Designing a minibinder against a Pseudomonadota peptidase

The target was a peptidase from Pseudomonadota, possibly a single domain of the full protein. Its site combined hydrophobic side chains on helices with neighboring loops whose backbone was available for hydrogen bonding.

Target sequence: MIAVANSIDIAYIKYILYLYNIRRYTMIKSFKHKGLEKLFKTGSTAGIQTNHAVKLNIQLTALNAAKKPDDMNAPGWKLHPLKGADLKGHWAISVNGNWRMTFRFEGEDAILVNYQDYH

Starting design, a 72-residue minibinder: MSKREVLEEALERLEELPERIFEAIFELLDYAEENGGKDASEFVLEAVSVLMSKMRQINGTKERIEKLKEKL

Predicted starting complex, target first:
């Protein structure tokens, strides 16, 4: 089993759920990736790699509950800011291999959520 | 009963579901802690992922019904 790709700390999952229960109306406001948006809203995996679905669902639930980038600082997710003039304020976390979920915060809301293969 | 009142009753019934889903998720996580240490196993993550997706759909459904109510 590929433990690194699917290994997620139980304590962190419980923390996400606690935040989600309190912050049901804090939400992701926009997506750049249509397949990721469909996964988020409907559970459909048609627009993403199916073997990423479990981790993406957990990461999307965390992002929906997050108020700031540091809330996405989970073990193994490798939270880091993106570099580049047009990427100021954007952050990335690791999904699997070279794949990243990226996002920006506008106030306490996540926006421009994307899902990309970073070679 | 008015159209608006019927939709409000539906919303009230939907509010009961998140608590049951949280209970199911925590039972799965408790099982994982008792049987495997600090990291969730593959089957637990898969089940939790499905339940998390359902939770998000409940919230989305409530929002869509609220918007429909606003048109009345």
């Amino acid at each position: 089993m590929i433990a690194v790709a699917n290994s997620i700390d139980i304590a962190y999952i419980k923390y996400i759920l606690y935040l989600y229960n309190i912050r049901r109306y804090t939400m992701i406001k926009s997506f750049k990736h249509k397949g990721l948006e469909k996964l988020f809203k409907t559970g459909s995996t048609a627009g993403i790699q199916t073997n990423h679905a479990v981790k993406l669902n957990i990461q999307l639930t965390a992002l929906n509950a997050a108020k700031k980038p540091d809330d996405m600082n989970a073990p193994g997710w490798k939270l880091h800011p993106l570099k580049g003039a047009d990427l100021k304020g954007h952050w990335a976390i690791s999904v699997n291999g070279n794949w990243r979920m990226t996002f920006r915060f506008e106030g306490e809301d996540a926006i421009l959520v994307n899902y990309q293969d970073y070679h | 009963m008015s159209k608006r009142e019927v939709l409000e009753e539906a919303l009230e019934r939907l509010e009961e579901l998140p608590e049951r889903i949280f209970e199911a998720i925590f039972e799965l996580l408790d099982y994982a802690e008792e049987n495997g240490g600090k990291d969730a196993s593959e089957f637990v993550l898969e089940a939790v992922s499905v339940l998390m997706s359902k939770m998000r759909q409940i919230n989305g459904t409530k929002e869509r019904i609220e918007k429909l109510k606003e048109k009345l």

Every structure and binding effect described here was predicted by computation, not measured.

The binder met the site with two helices and the loop between them. On helix 1, F22, I25 and F26 surrounded target L17, L29 lay against target I10, I13 and K14, and D30 and E33 formed salt bridges with target K14. The loop paired its backbone with that of target I8 and I10. On helix 2, M52 and M55 supplied nonpolar packing, while R56 made a network of hydrogen bonds.

Each trial was made from, and compared with, the best design so far, called the reference. Target residues are labelled as such, and all others belong to the binder.

Trial 1. M55Y/E63Q reduced predicted binding. M55 had rested against target Y20 and E63 against target M27, but neither new residue could be placed reliably. A rigid ring may have fitted poorly at position 55, although the effects of the two substitutions could not be separated. The starting design remained the reference.

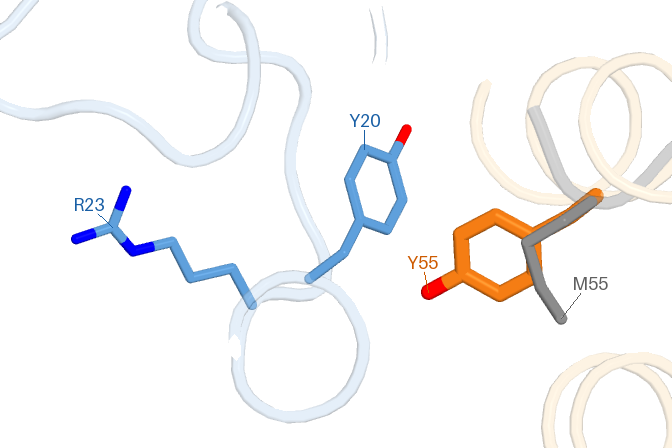
M55Y beside target Y20 and R23, with the old side chain in gray, the new one in orange and target residues in blue. Dashes in these pictures mark polar contacts in a single prediction; the discussion ignores those that don't recur across predictions.

Trial 2. F22K improved predicted binding and was carried forward. The phenylalanine on helix 1 had lain against target L17 and N21, whereas the lysine hydrogen-bonded to target N21. Binder D39 also gained packing against target S7. This edge of the hydrophobic patch probably suited a long side chain ending in a hydrogen-bond donor.

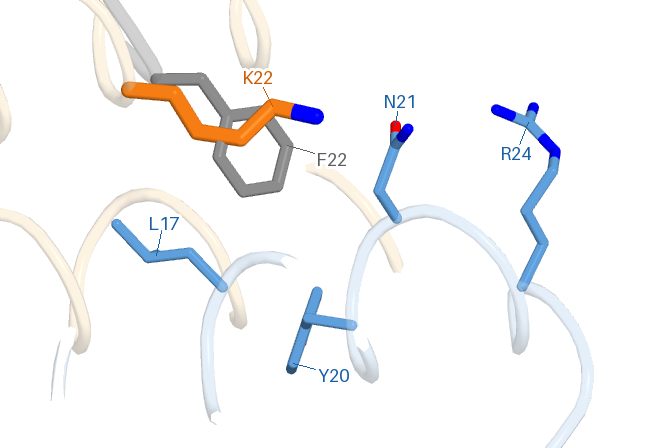
F22K with target L17, Y20, N21 and R24.

Trial 3. L29Y/E46F/E63F gave a poorer predicted binder and was not kept. Y29 retained target I10 but lost the leucine's contacts with target I13 and K14. F46 stayed against target V54, and F63 reached target Y25. The binder shifted, losing the E33 salt bridge and the K38 backbone bond to target I10, which may have outweighed the new packing.

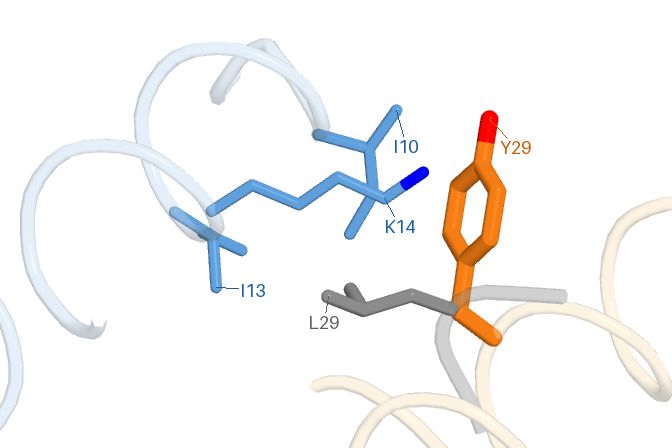
L29Y with target I10, I13 and K14.

Trial 4. I25V was predicted to be about neutral, and the reference kept isoleucine. Both side chains reached target L17 from helix 1, suggesting that the extra carbon of isoleucine contributed little.

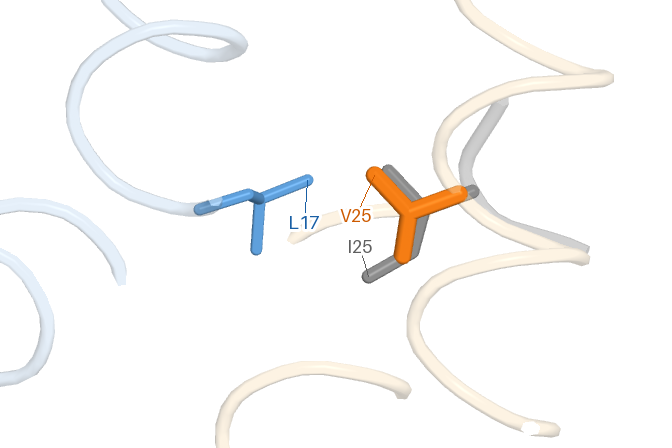
I25V with target L17.

Trial 5. With A32N/E46I/M55E, predicted affinity fell sharply. A32 had only grazed target I10, while E46 and M55 had contacted target V54 and Y20, respectively. The variant had no dependable modelled position. Replacing nonpolar methionine with a carboxylate beside an aromatic ring was one plausible cause, but it was not tested alone.

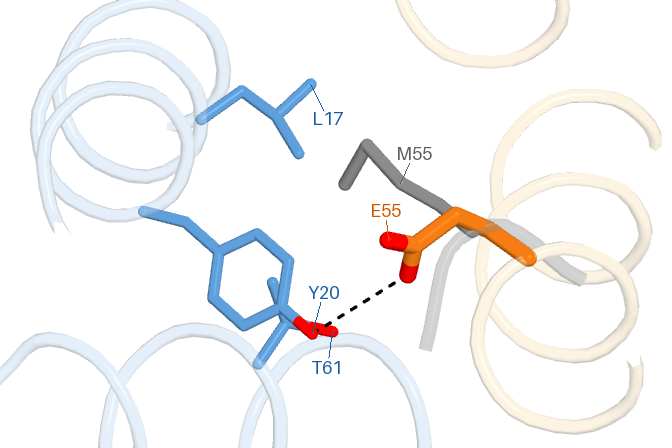
M55E with target L17, Y20 and T61.

Trial 6. N59Q made predicted binding stronger and joined F22K in the reference. The asparagine on helix 2 had hydrogen-bonded to target Y20. Glutamine kept that bond, packed against the same tyrosine, and added bonds to target N64 and the backbone of target R24. An extra methylene apparently brought the same amide group within reach of more partners.

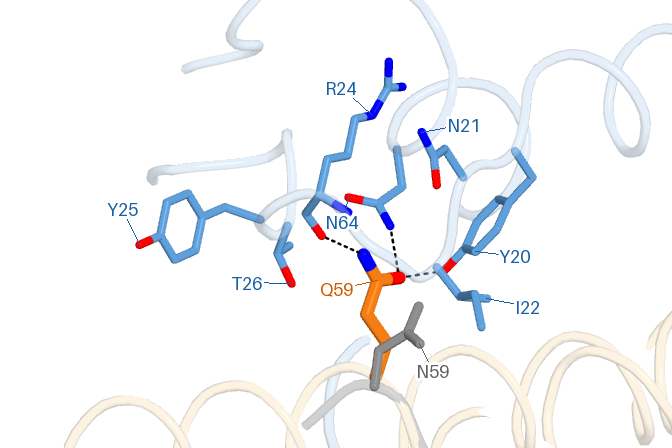
N59Q with target Y20, N21, I22, R24, Y25, T26 and N64.

Trial 7. A40V/M52E/E63R was predicted to be strongly deleterious. In the reference, A40 paired with the backbone of target I8, M52 lay against target I58 and T61, and E63 contacted target Y25 and hydrogen-bonded to target T26. No reliable arrangement emerged for the variant. Burying a charge at position 52 could have been costly, though either other substitution might have contributed.

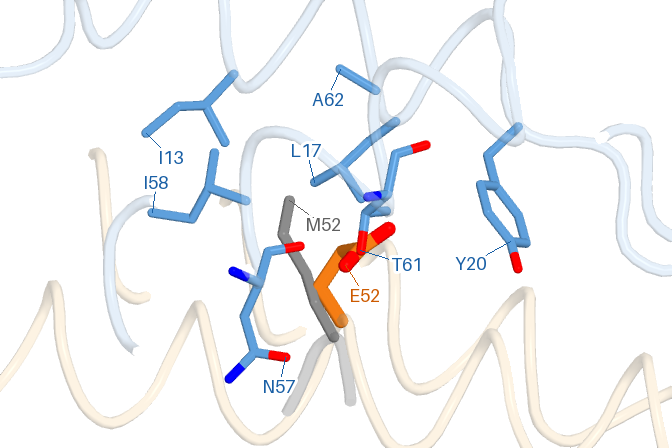
M52E, laid onto the earlier design's pose, with target I13, L17, Y20, N57, I58, T61 and A62.

Trial 8. S41T weakened predicted binding. Neither side chain at this loop position held a lasting contact with the target, so direct contacts did not explain the result. Nearby, K38 lost its backbone bond to target I10 and D39 its packing against target S7, hinting that the branched threonine altered the loop's shape.

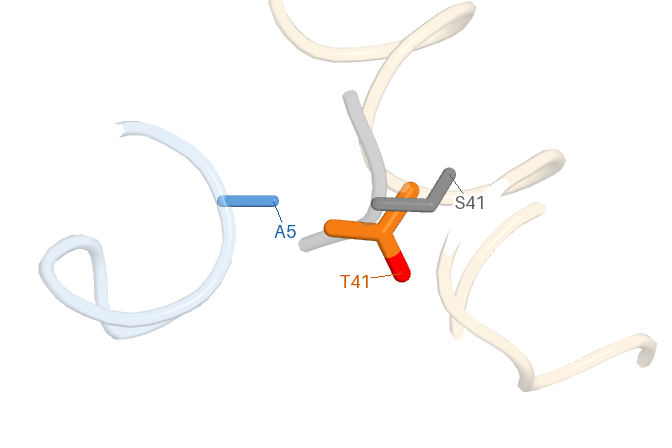
S41T with target A5.

Trial 9. M55F greatly reduced predicted binding. Phenylalanine still met target Y20, but Q59 lost its hydrogen bonds to that residue and to the backbone of target R24. The ring probably disturbed a region that flexible methionine fitted well, a reading consistent with the earlier variant containing M55Y.

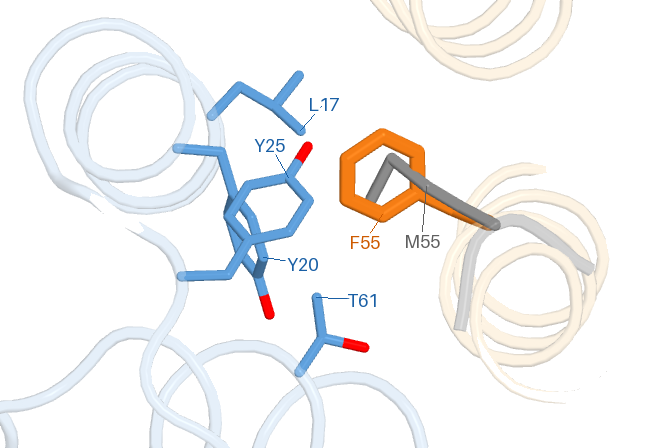
M55F with target L17, Y20, Y25 and T61.

Trial 10. S49P produced a much poorer predicted binder. Serine had touched target V54 and hydrogen-bonded to target N57. Proline touched both without the bond, and the binder's loop lost contacts too. Lacking a backbone NH as well as a hydroxyl, proline may also have distorted helix 2.

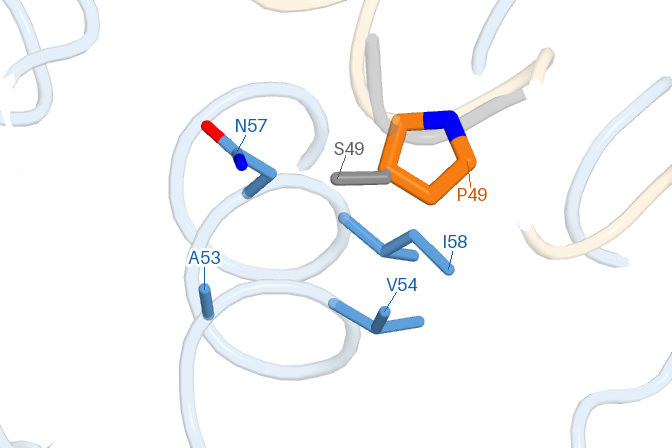
S49P with target A53, V54, N57 and I58.

Trial 11. After K22G, predicted affinity fell steeply. In the current reference, the lysine lay against target L17 and hydrogen-bonded to the backbone of target L17 and Y20. Glycine kept none of this, and Q59 lost its bonds to target Y20 and N64. The earlier benefit of F22K therefore seemed to involve lysine itself, beyond removal of the ring.

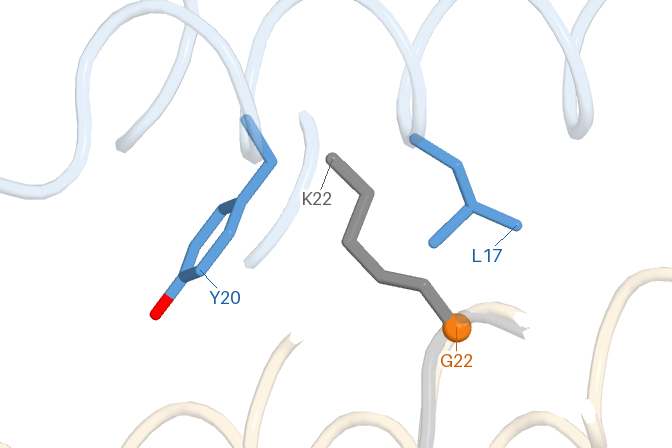
K22G with target L17 and Y20.

Trial 12. V48Y made predicted binding far weaker. Valine on helix 2 had only brushed target I13, while tyrosine pressed against target I13 and I58. However, M52 lost target I58 and L45 lost target S7. The large ring seemed to gain its contacts by displacing its neighbors.

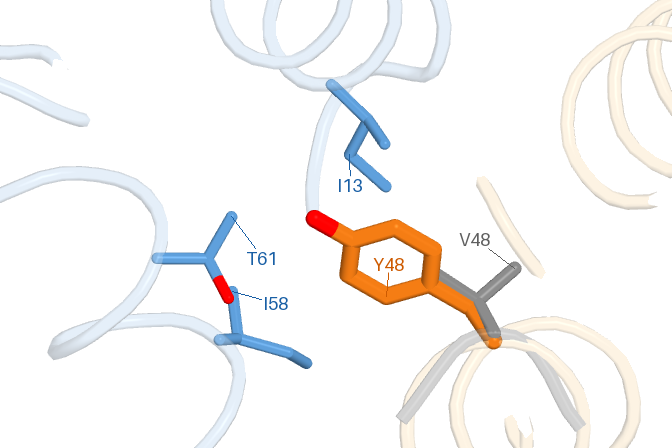
V48Y with target I13, I58 and T61.

Trial 13. P18I/A40H/S53H was predicted to be highly deleterious. Where serine had made only glancing contact, H53 met target T42 and bonded to the backbone of target G43. But position 18 lost target I22, the binder shifted, and the loop's backbone bonds to target I8 and I10 disappeared. That lost pairing was a likely cost, though no single substitution could be blamed.

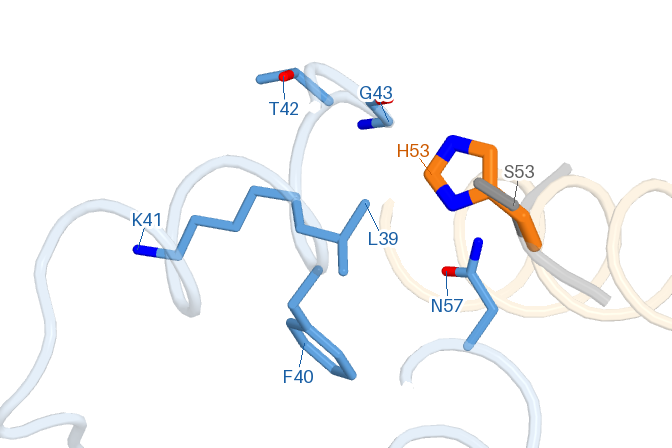
S53H with target L39, F40, K41, T42, G43 and N57.

Trial 14. E19I/D39E/S49I reduced predicted binding substantially. Position 19 stayed out of contact, E39 lost the aspartate's packing against target S7, and A40 lost its backbone bond to target I8. Like proline, I49 touched target V54 and N57 without the serine's hydrogen bond. Either the loop change or the helix 2 change could have mattered.

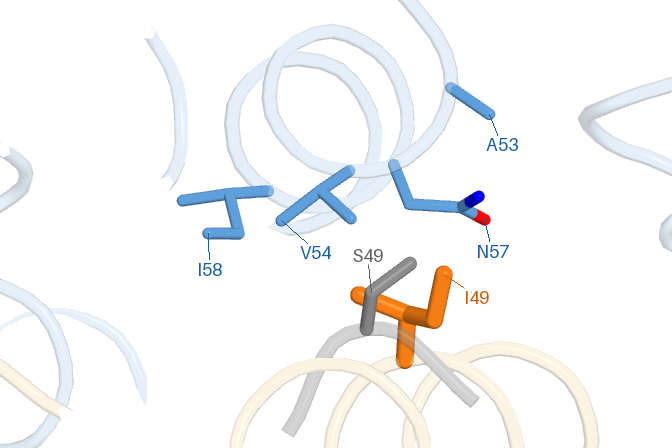
S49I with target A53, V54, N57 and I58.

Trial 15. S49L gave a far poorer predicted binder. Its placement was too uncertain to assign contacts, but a leucine side chain cannot reproduce the hydrogen bond to target N57. Together with the proline and isoleucine variants, this suggested that position 49 favored a small polar residue.

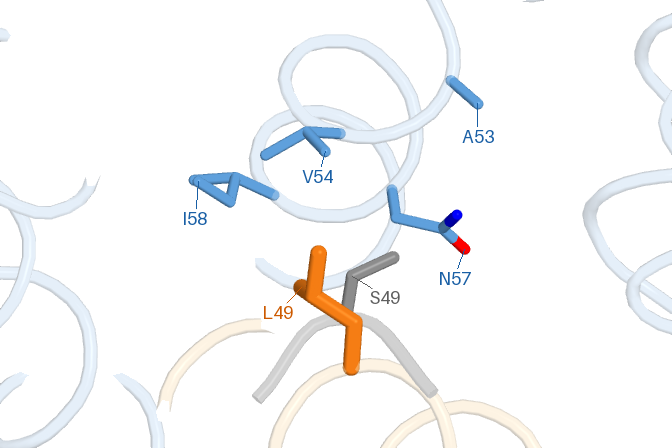
S49L with target A53, V54, N57 and I58.

Trial 16. Predicted affinity fell with F26A. The ring had covered target K14 and L17, and alanine reached neither. The D30 salt bridge and the Q59 bonds to target Y20 and N64 were also lost, so phenylalanine probably both buried nonpolar surface and helped position the binder.

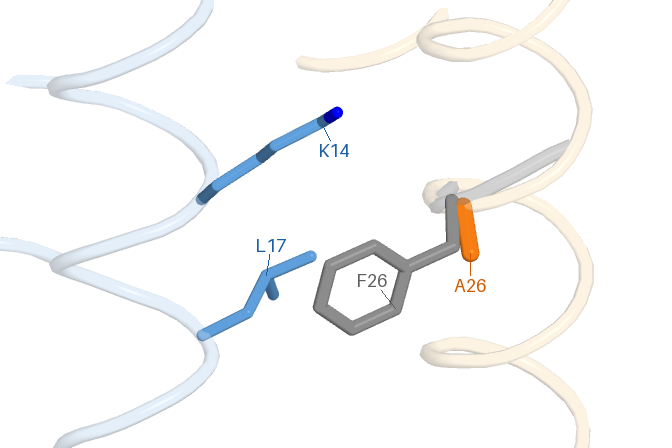
F26A with target K14 and L17.

Trial 17. P18G/E23D/E70N was a better predicted binder and became the reference. G18 only skimmed target I22, against which proline had packed, and neither D23 nor N70 engaged the target steadily. Elsewhere, K22 and M55 gained contact with target I22, and S41 with target S7. A small readjustment may have helped, but the substituted residues' own contacts did not explain the gain.

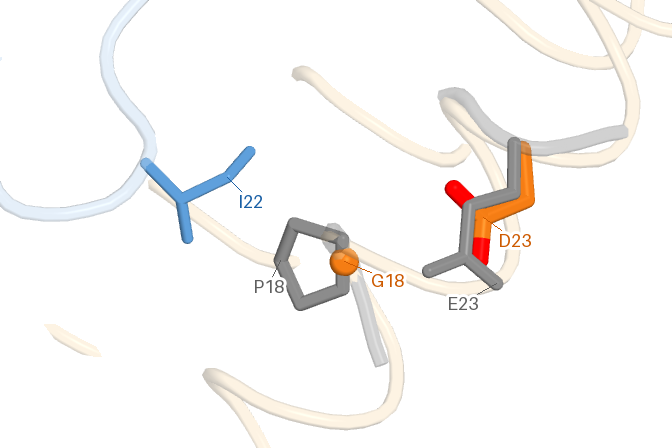
P18G/E23D with target I22.

Trial 18. With E33A/R56S/Q57M, predicted binding was much weaker. R56 had hydrogen-bonded to target N57 and T61 and to the backbone of target L39, F40 and N57, whereas serine kept only packing against target F40. A33 lost the salt bridge to target K14, and M57 touched target T42 without bonding to its backbone. Each substitution removed polar interactions, so their individual costs remained unknown.

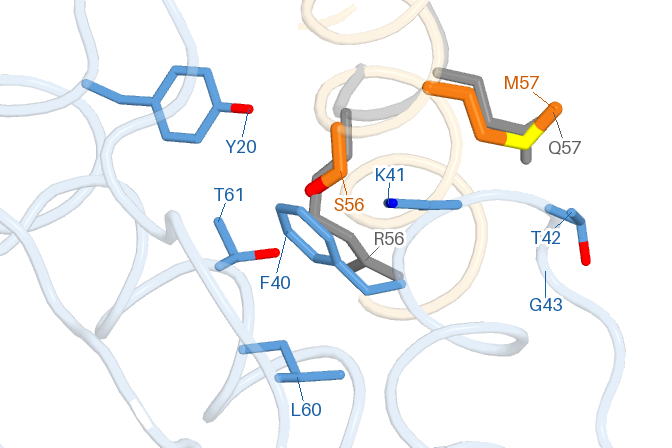
R56S/Q57M with target Y20, F40, K41, T42, G43, L60 and T61.

Trial 19. E15D/E42D raised predicted affinity, and both substitutions were kept. On helix 1, D15 preserved the packing and salt bridge with target R23 but gave up target I22. Loop position 42 had no stable target contact before or after. K22 gained packing against target Y20, and Q59 replaced K22 and M55 against target I22. The shorter acids may have allowed a better fit, though the contacts offered no clear cause.

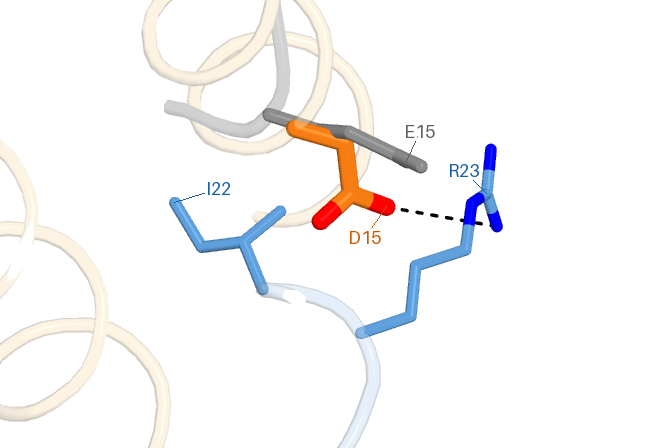
E15D with target I22 and R23.

The best design overall carried E15D/P18G/F22K/E23D/E42D/N59Q/E70N. It was a far better predicted binder than the starting design, and its interface was modelled with confidence.

Final sequence: MSKREVLEEALERLDELGERIKDAIFELLDYAEENGGKDASDFVLEAVSVLMSKMRQIQGTKERIEKLKNKL

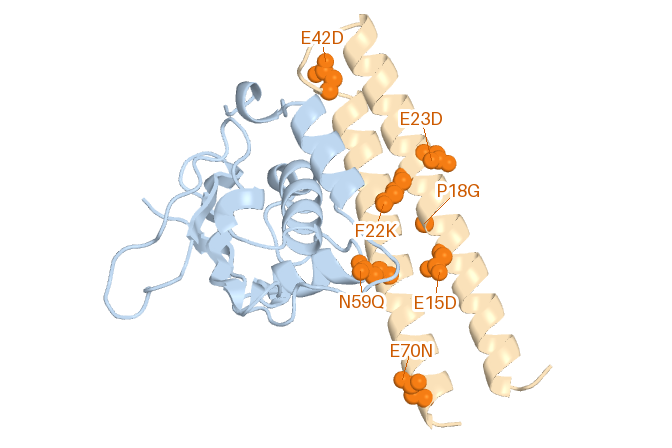
The final complex, with the target in pale blue, the binder in pale orange and side chains that differ from the start as orange spheres.

On helix 1, the predictions favored nonpolar cover for target I10, I13 and L17: a large ring at position 26, leucine at 29, and isoleucine or valine at 25. Around this patch they favored lysine at 22, donating hydrogen bonds to the target backbone, and the best design retained acids at 15, 30 and 33, opposite target R23 and K14. In the loop, they favored serine at 41 and intact backbone pairing of K38 and A40 with target I10 and I8.

On helix 2, the predictions favored a compact residue at 48, serine at 49 for target N57, flexible methionine at 55, and the longer amide of glutamine at 59 for target Y20 and N64. Nonpolar M52 and hydrogen-bonding R56, Q57 and E63 also carried the modelled interface, although they were changed only in combinations. The predictions argued against aromatic rings at 48 or 55, proline or bulky nonpolar residues at 49, truncation at 22 or 26 and, less certainly, acids at 52 or 55. Overall, they favored modest adjustments that preserved the hydrogen-bond network over added bulk that disrupted it.